User: An arginine on a helix marks this site on a DUF3601 domain-containing protein. The target is: MQLNETGTMAVQTSRIIRNVFGDRMYGSGIYDVIDEPNHHTFKLKFRVYNFAGVKFQYENDFFEIYLFLNGEEGLLLSKPNSRYSEISDWDAYLKEIILEIESYIPEKYLKAKGWR

The starting nanobody is: EVQLVESGGGLVQPGGSLRLSCAASGFTFGYFDMYWVRQAPGKGLEWVSEIDDFGSSTKYPQSVRGRFTISRDNAKNTLYLQMNSLRPEDTAVYYCAKPGEFIIGGLRSVRGLVRGQGTLVTVSS

The predicted pose of the binder on its target:
Amino acid sequence: MQLNETGTMAVQTSRIIRNVFGDRMYGSGIYDVIDEPNHHTFKLKFRVYNFAGVKFQYENDFFEIYLFLNGEEGLLLSKPNSRYSEISDWDAYLKEIILEIESYIPEKYLKAKGWR
Amino acid sequence: EVQLVESGGGLVQPGGSLRLSCAASGFTFGYFDMYWVRQAPGKGLEWVSEIDDFGSSTKYPQSVRGRFTISRDNAKNTLYLQMNSLRPEDTAVYYCAKPGEFIIGGLRSVRGLVRGQGTLVTVSS
Repeated sequence: MQLNETGTMAVQTSRIIRNVFGDRMYGSGIYDVIDEPNHHTFKLKFRVYNFAGVKFQYENDFFEIYLFLNGEEGLLLSKPNSRYSEISDWDAYLKEIILEIESYIPEKYLKAKGWR
Repeated sequence: EVQLVESGGGLVQPGGSLRLSCAASGFTFGYFDMYWVRQAPGKGLEWVSEIDDFGSSTKYPQSVRGRFTISRDNAKNTLYLQMNSLRPEDTAVYYCAKPGEFIIGGLRSVRGLVRGQGTLVTVSS
């Protein structure tokens, strides 16, 4: 199966995230890939820490990262108006996102699983 | 329309082996982590194996680790489960599953998975 350019970007982004999140991450899927002349989108959805869901949403160079704890409303983890092309070090960026996600997870759980 | 069609189940003696297959269609198979889950008679669904979208990372609960191997062939849209050293407690209907669009947090849960009709594995003397 051939991937269009935006689908290829979605797969590459998924690999970047998985390389940093490691065993924290599971149940990943790529959704809503659109590859049209002026409209490029994708969404990555996955679970973390057996605790929460995460959505990475991309549209026309803008991206947002949301955390879902136990409701339908996501907590925005990324800064407003973040641009994909302006991130020079995804490893460093995503490690800060991991720290933010962990602030919502009970400390006892993190220690029991070896994440802290 | 998402379709997951499992095959390869049957009757096998303890210590035996089976290889399950799952033919996937109606979605971009390579975009998703995939799962095998099972349901023993009178029991709830149990997670059995997970493989990432690229096939480079696999995970198993302790009950099957070392005996079961999940694999995938994205060119053929097919998921596999090799089951070795089968035990009577492995008797169950086995389902191929993909993540649903709705994100649900919590413990490693089978909730929110989209699964097929299943294939019966019976391990008996």

Reply: Every structure and outcome here is a computational prediction, untested by experiment.

User: Binder Lys59 grazes target Asp23 and Tyr26, and binder Ile104 makes a backbone hydrogen bond to target Arg47. Does changing lysine 59 to valine and isoleucine 104 to glutamate strengthen binding?

Reply: No, predicted binding stays about the same, so the start remains the baseline. Val59 finds no steady partner and Glu104 only brushes the target, suggesting neither original side chain contributes much.

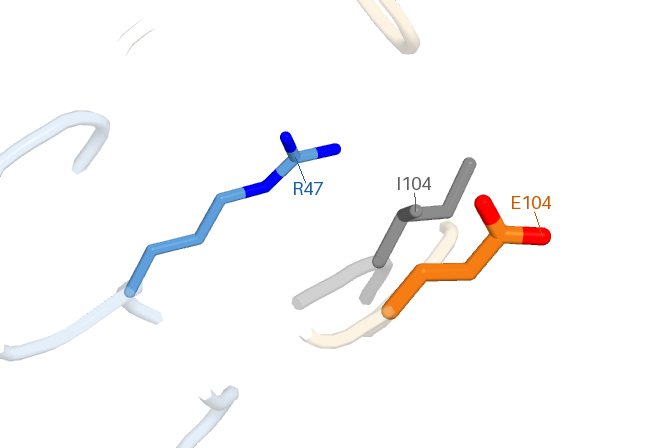
Isoleucine 104 (old side chain, gray) to glutamate (new, orange), beside target Arg47 (blue). Dashes in these pictures mark polar contacts in a single prediction; only those that persist from model to model count as bonds in the text.

User: Binder Asp33 forms a salt bridge with target Arg18 and hydrogen-bonds to the backbone of target Gly27 and Ser28. How's binding affected by aspartate 33 to threonine?

Reply: Negatively, in the prediction. Threonine hydrogen-bonds to Arg18 and Ser28, but a neutral hydroxyl probably cannot replace the charge pairing.

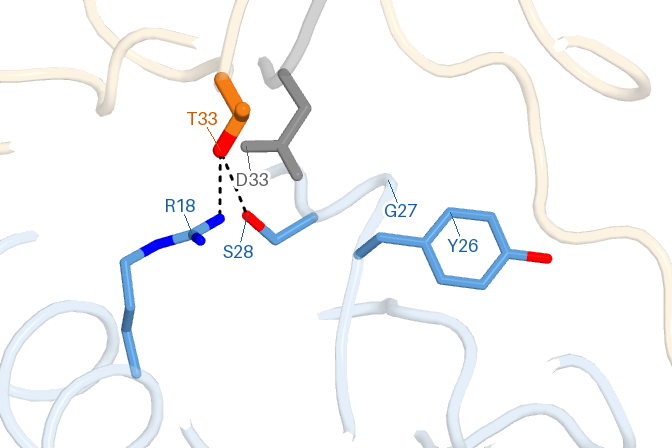
Aspartate 33 to threonine, with target Arg18, Gly27 and Ser28.

User: Can you tell me whether changing that same aspartate 33 to tyrosine damages the interface?

Reply: Yes, predicted binding suffers. Tyrosine rests against target Arg18 and Ser28, which apparently fails to repay the lost salt bridge and Gly27 bond.

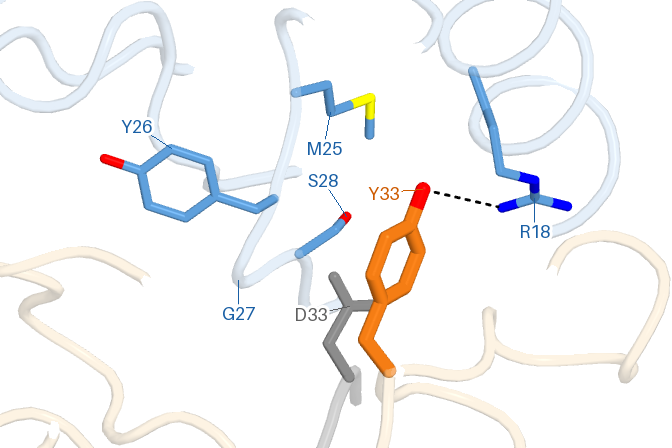
Aspartate 33 to tyrosine, with target Arg18, Gly27 and Ser28.

User: Binder Tyr31 nestles among target Leu3, Val11, Ile30 and Val33, while binder Gly105 skims the surface around target Phe51. Assume tyrosine 31 to aspartate and glycine 105 to valine. Is binding predicted to drop?

Reply: Yes, sharply, and no reliable bound arrangement emerges. A charge in that hydrophobic patch is a plausible cause, but the two changes cannot be separated.

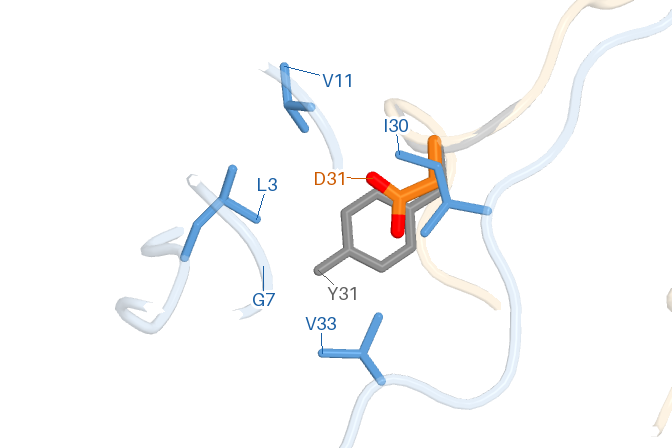
Tyrosine 31 to aspartate, overlaid on the baseline pose, with target Leu3, Val11, Ile30 and Val33.

User: Binder Gly106 shares a backbone hydrogen bond with target Phe51. Could you say whether glycine 106 to leucine improves affinity?

Reply: No, computed affinity is steady. Leucine loses that bond and only grazes target Phe51 and Asn70, so the bond seems dispensable.

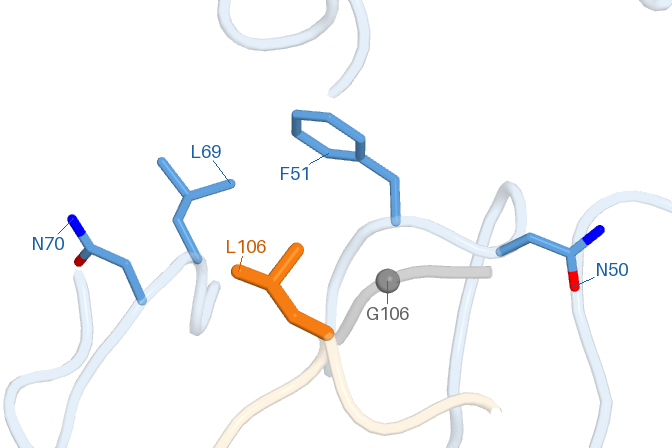
Glycine 106 to leucine, near target Phe51 and Asn70.

User: Binder Asp33 pairs with target Arg18, and binder Arg108 lies against target Tyr26. Does aspartate 33 to lysine with arginine 108 to histidine strengthen binding?

Reply: No, predicted binding gets far weaker, with no dependable placement of the nanobody. Repulsion between lysine and Arg18 is likely, though the histidine may contribute.

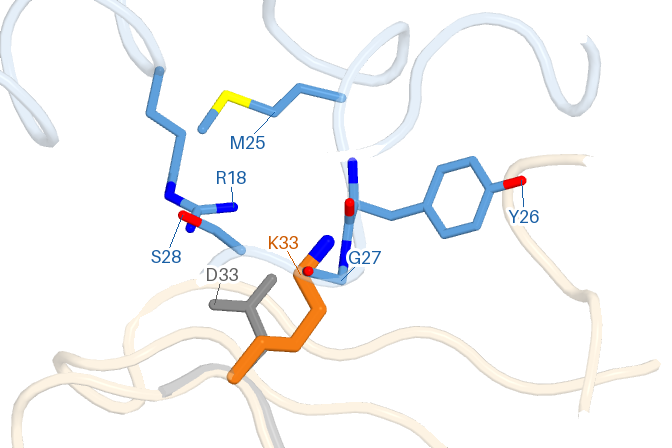
Aspartate 33 to lysine, overlaid on the baseline pose, with target Arg18 and Ser28.

User: Binder Asp53, in CDR2, also forms a salt bridge with target Arg18. How's binding affected by aspartate 53 to glutamine?

Reply: Positively, by a large predicted margin, and this variant becomes the baseline. Gln53 hydrogen-bonds to target Ser14, and CDR3 contacts shift around target Lys45. With binder Asp33 and Asp52 already beside Arg18, a longer, neutral side chain may ease the crowding of negative charges.

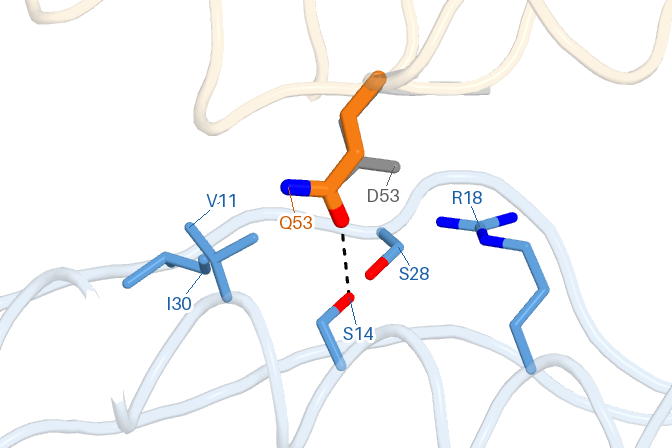
Aspartate 53 to glutamine, with target Ser14 and Arg18.

User: Binder Leu107 lightly touches target Tyr26 and Arg47. Would leucine 107 to asparagine damage the interface?

Reply: No, binding is expected to hold, and the baseline stays. Asparagine only skims target Arg47 and Asn50, so little seems to depend on this side chain.

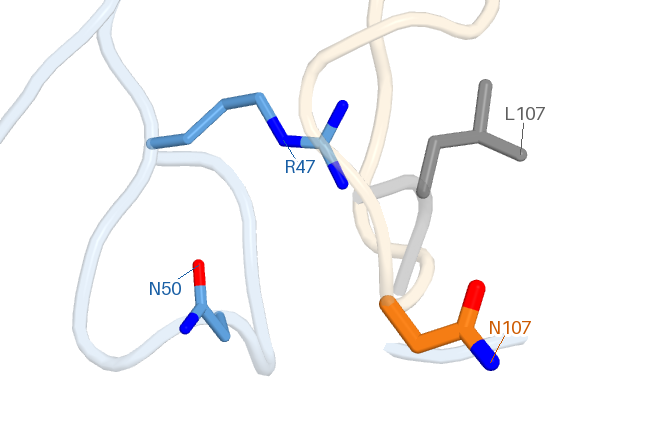
Leucine 107 to asparagine, near target Arg47 and Asn50.

User: Binder Gly106 now just brushes target Phe51 and Ala52. Assume glycine 106 to aspartate. Is binding predicted to drop?

Reply: No, it's predicted to stay level, and the change is not kept. Aspartate makes no lasting contact, which, like the leucine result, suggests a tolerant position.

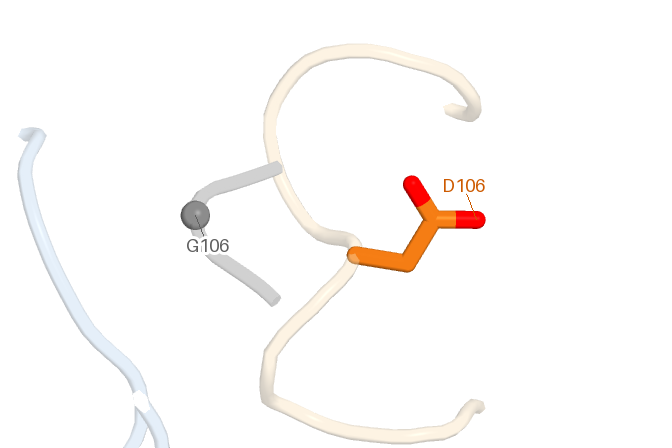
Glycine 106 to aspartate, with the baseline binder overlaid on the variant's pose.

User: Binder Gly30, in CDR1, hardly reaches target Met1. Could you tell me whether glycine 30 to isoleucine improves affinity?

Reply: Yes, modelled affinity improves, and the change joins Gln53 in the baseline. Isoleucine settles against target Leu3, probably extending the hydrophobic contact made by binder Tyr31.

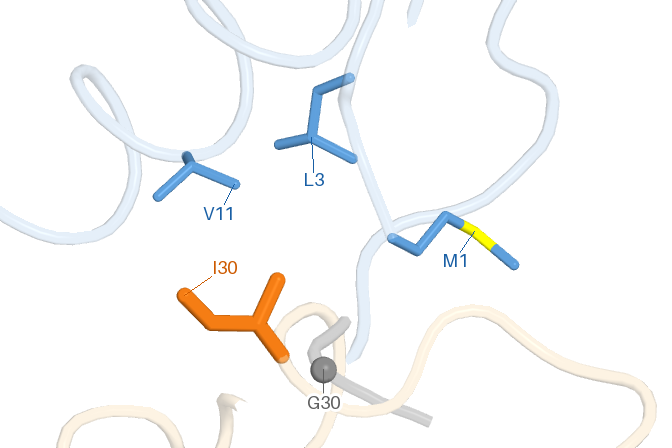
Glycine 30 to isoleucine, with target Met1, Leu3 and Val11.

User: Binder Asp33 still holds target Arg18, Gly27 and Ser28. Does aspartate 33 to tyrosine strengthen binding on this baseline?

Reply: No, predicted binding gets much weaker. Tyrosine keeps only Ser28, and binder Gln53 loses its bond to target Ser14. The spot appears to need a small, acidic group.

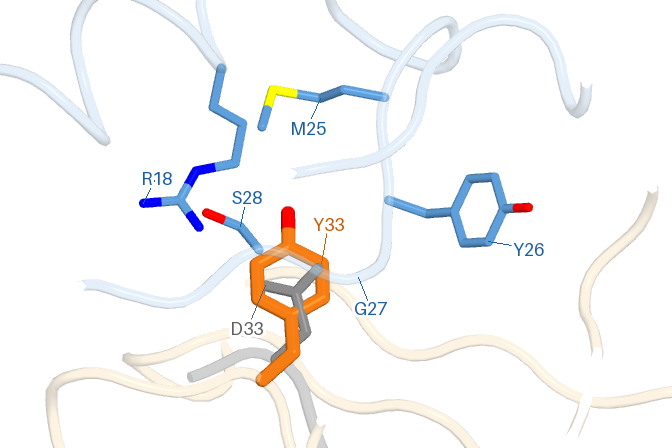
Aspartate 33 to tyrosine, beside target Arg18, Gly27 and Ser28.

User: Binder Ile104 and Gly105 now make glancing contact with target Arg47 and Phe51, respectively. How's binding affected by isoleucine 104 to asparagine with glycine 105 to arginine?

Reply: Positively, as modelled, and both enter the baseline. Asn104 meets target Gly71, and Arg105 pairs backbones with target Ala52. Further backbone hydrogen bonds link binder Gly100 and Phe102 to target Arg47, and binder Ile103 to target Gly53. CDR3 seems better seated along the target's strands, though neither change can take sole credit.

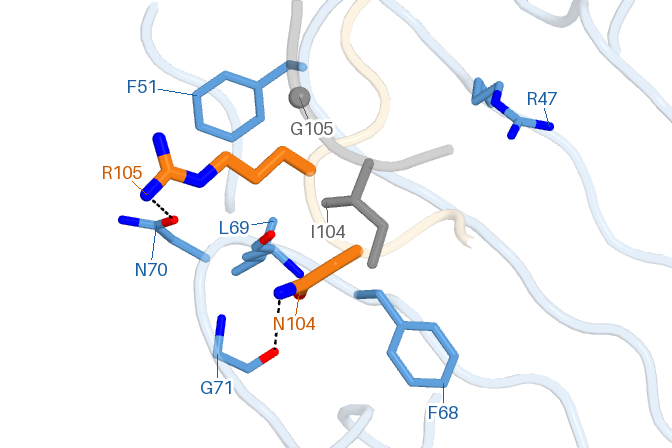
Isoleucine 104 to asparagine and glycine 105 to arginine, with target Arg47, Phe51 and Gly71.

User: Can you tell me whether asparagine 104 to serine, at that contact with target Gly71, damages the interface?

Reply: No, predicted binding holds, and the baseline keeps asparagine. Serine retains the contact and adds a backbone hydrogen bond with target Asn70. Either small polar residue seems to fit.

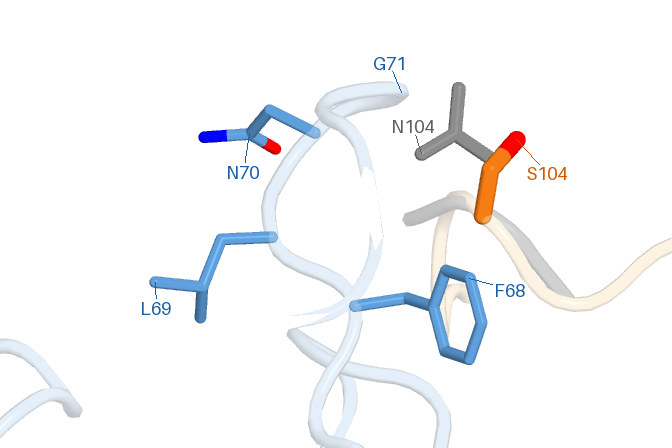
Asparagine 104 to serine, with target Asn70 and Gly71.

User: Binder Ile103 sits against target Lys45, Gly53, Val54, Lys55 and Phe68. Assume isoleucine 103 to tyrosine. Is binding predicted to drop?

Reply: Yes, it's predicted to drop. Tyrosine lies against target Arg47 instead, giving up the backbone bond with Gly53, and binder Gly100 loses its bond to Arg47. The ring is probably too bulky for isoleucine's niche.

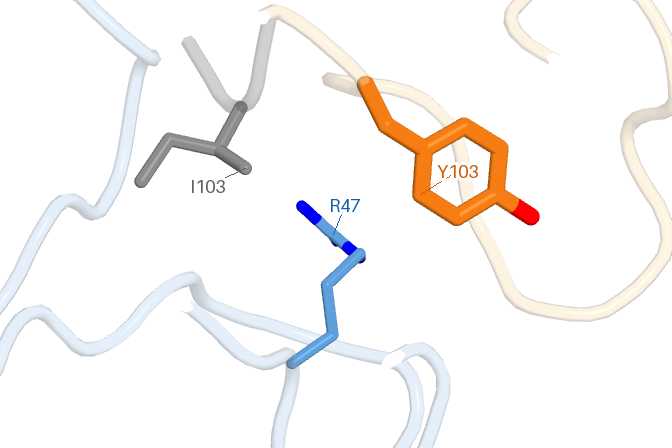
Isoleucine 103 to tyrosine, near target Arg47, with the baseline binder overlaid on the variant's pose.

User: Binder Pro99 rests on target Gly27. Could you say whether proline 99 to histidine improves affinity?

Reply: No, computed affinity drops. Histidine still touches Gly27, but binder Tyr35 loses its packing there, Gly100 its bond to target Arg47, and Glu101 its packing against target Lys45. Compact, rigid proline may keep these binder residues aligned.

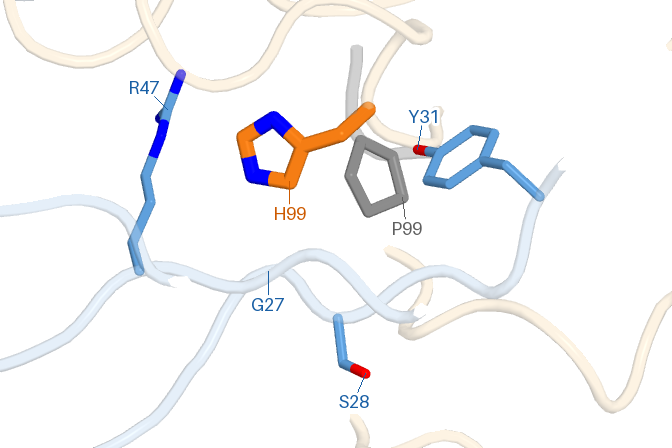
Proline 99 to histidine, with target Gly27 and Arg47.

User: Which variant ranks highest?

Reply: The one combining glycine 30 to isoleucine, aspartate 53 to glutamine, isoleucine 104 to asparagine and glycine 105 to arginine. It is predicted to bind far better than the start, with a confidently modelled interface: EVQLVESGGGLVQPGGSLRLSCAASGFTFIYFDMYWVRQAPGKGLEWVSEIDQFGSSTKYPQSVRGRFTISRDNAKNTLYLQMNSLRPEDTAVYYCAKPGEFINRGLRSVRGLVRGQGTLVTVSS

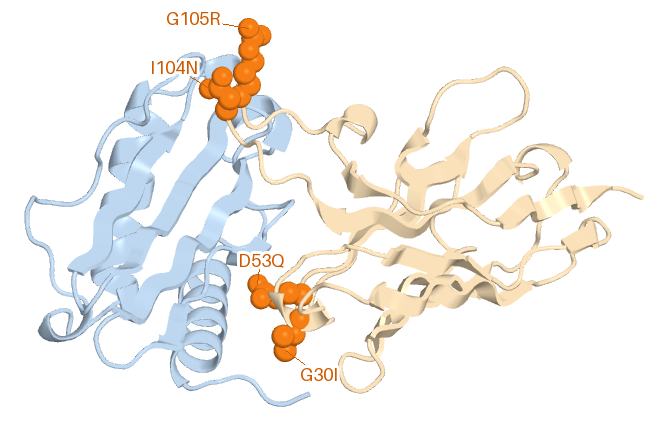
The whole complex, target pale blue and binder pale orange, with side chains that differ from the start as orange spheres.

User: What does this target want from a binder?

Reply: The predictions favor aspartate at binder position 33, facing target Arg18, with neutral glutamine at 53 reaching target Ser14. They favor hydrophobic and aromatic side chains at binder positions 30 and 31, over target Leu3 and Val11. In CDR3 they favor Pro99, Ile103 and a small polar residue at 104 alongside Arg105, while 106 and 107 appear tolerant. They argue against neutral or positive replacements at 33, aromatic rings at 99 or 103 and, less certainly, a charge at 31.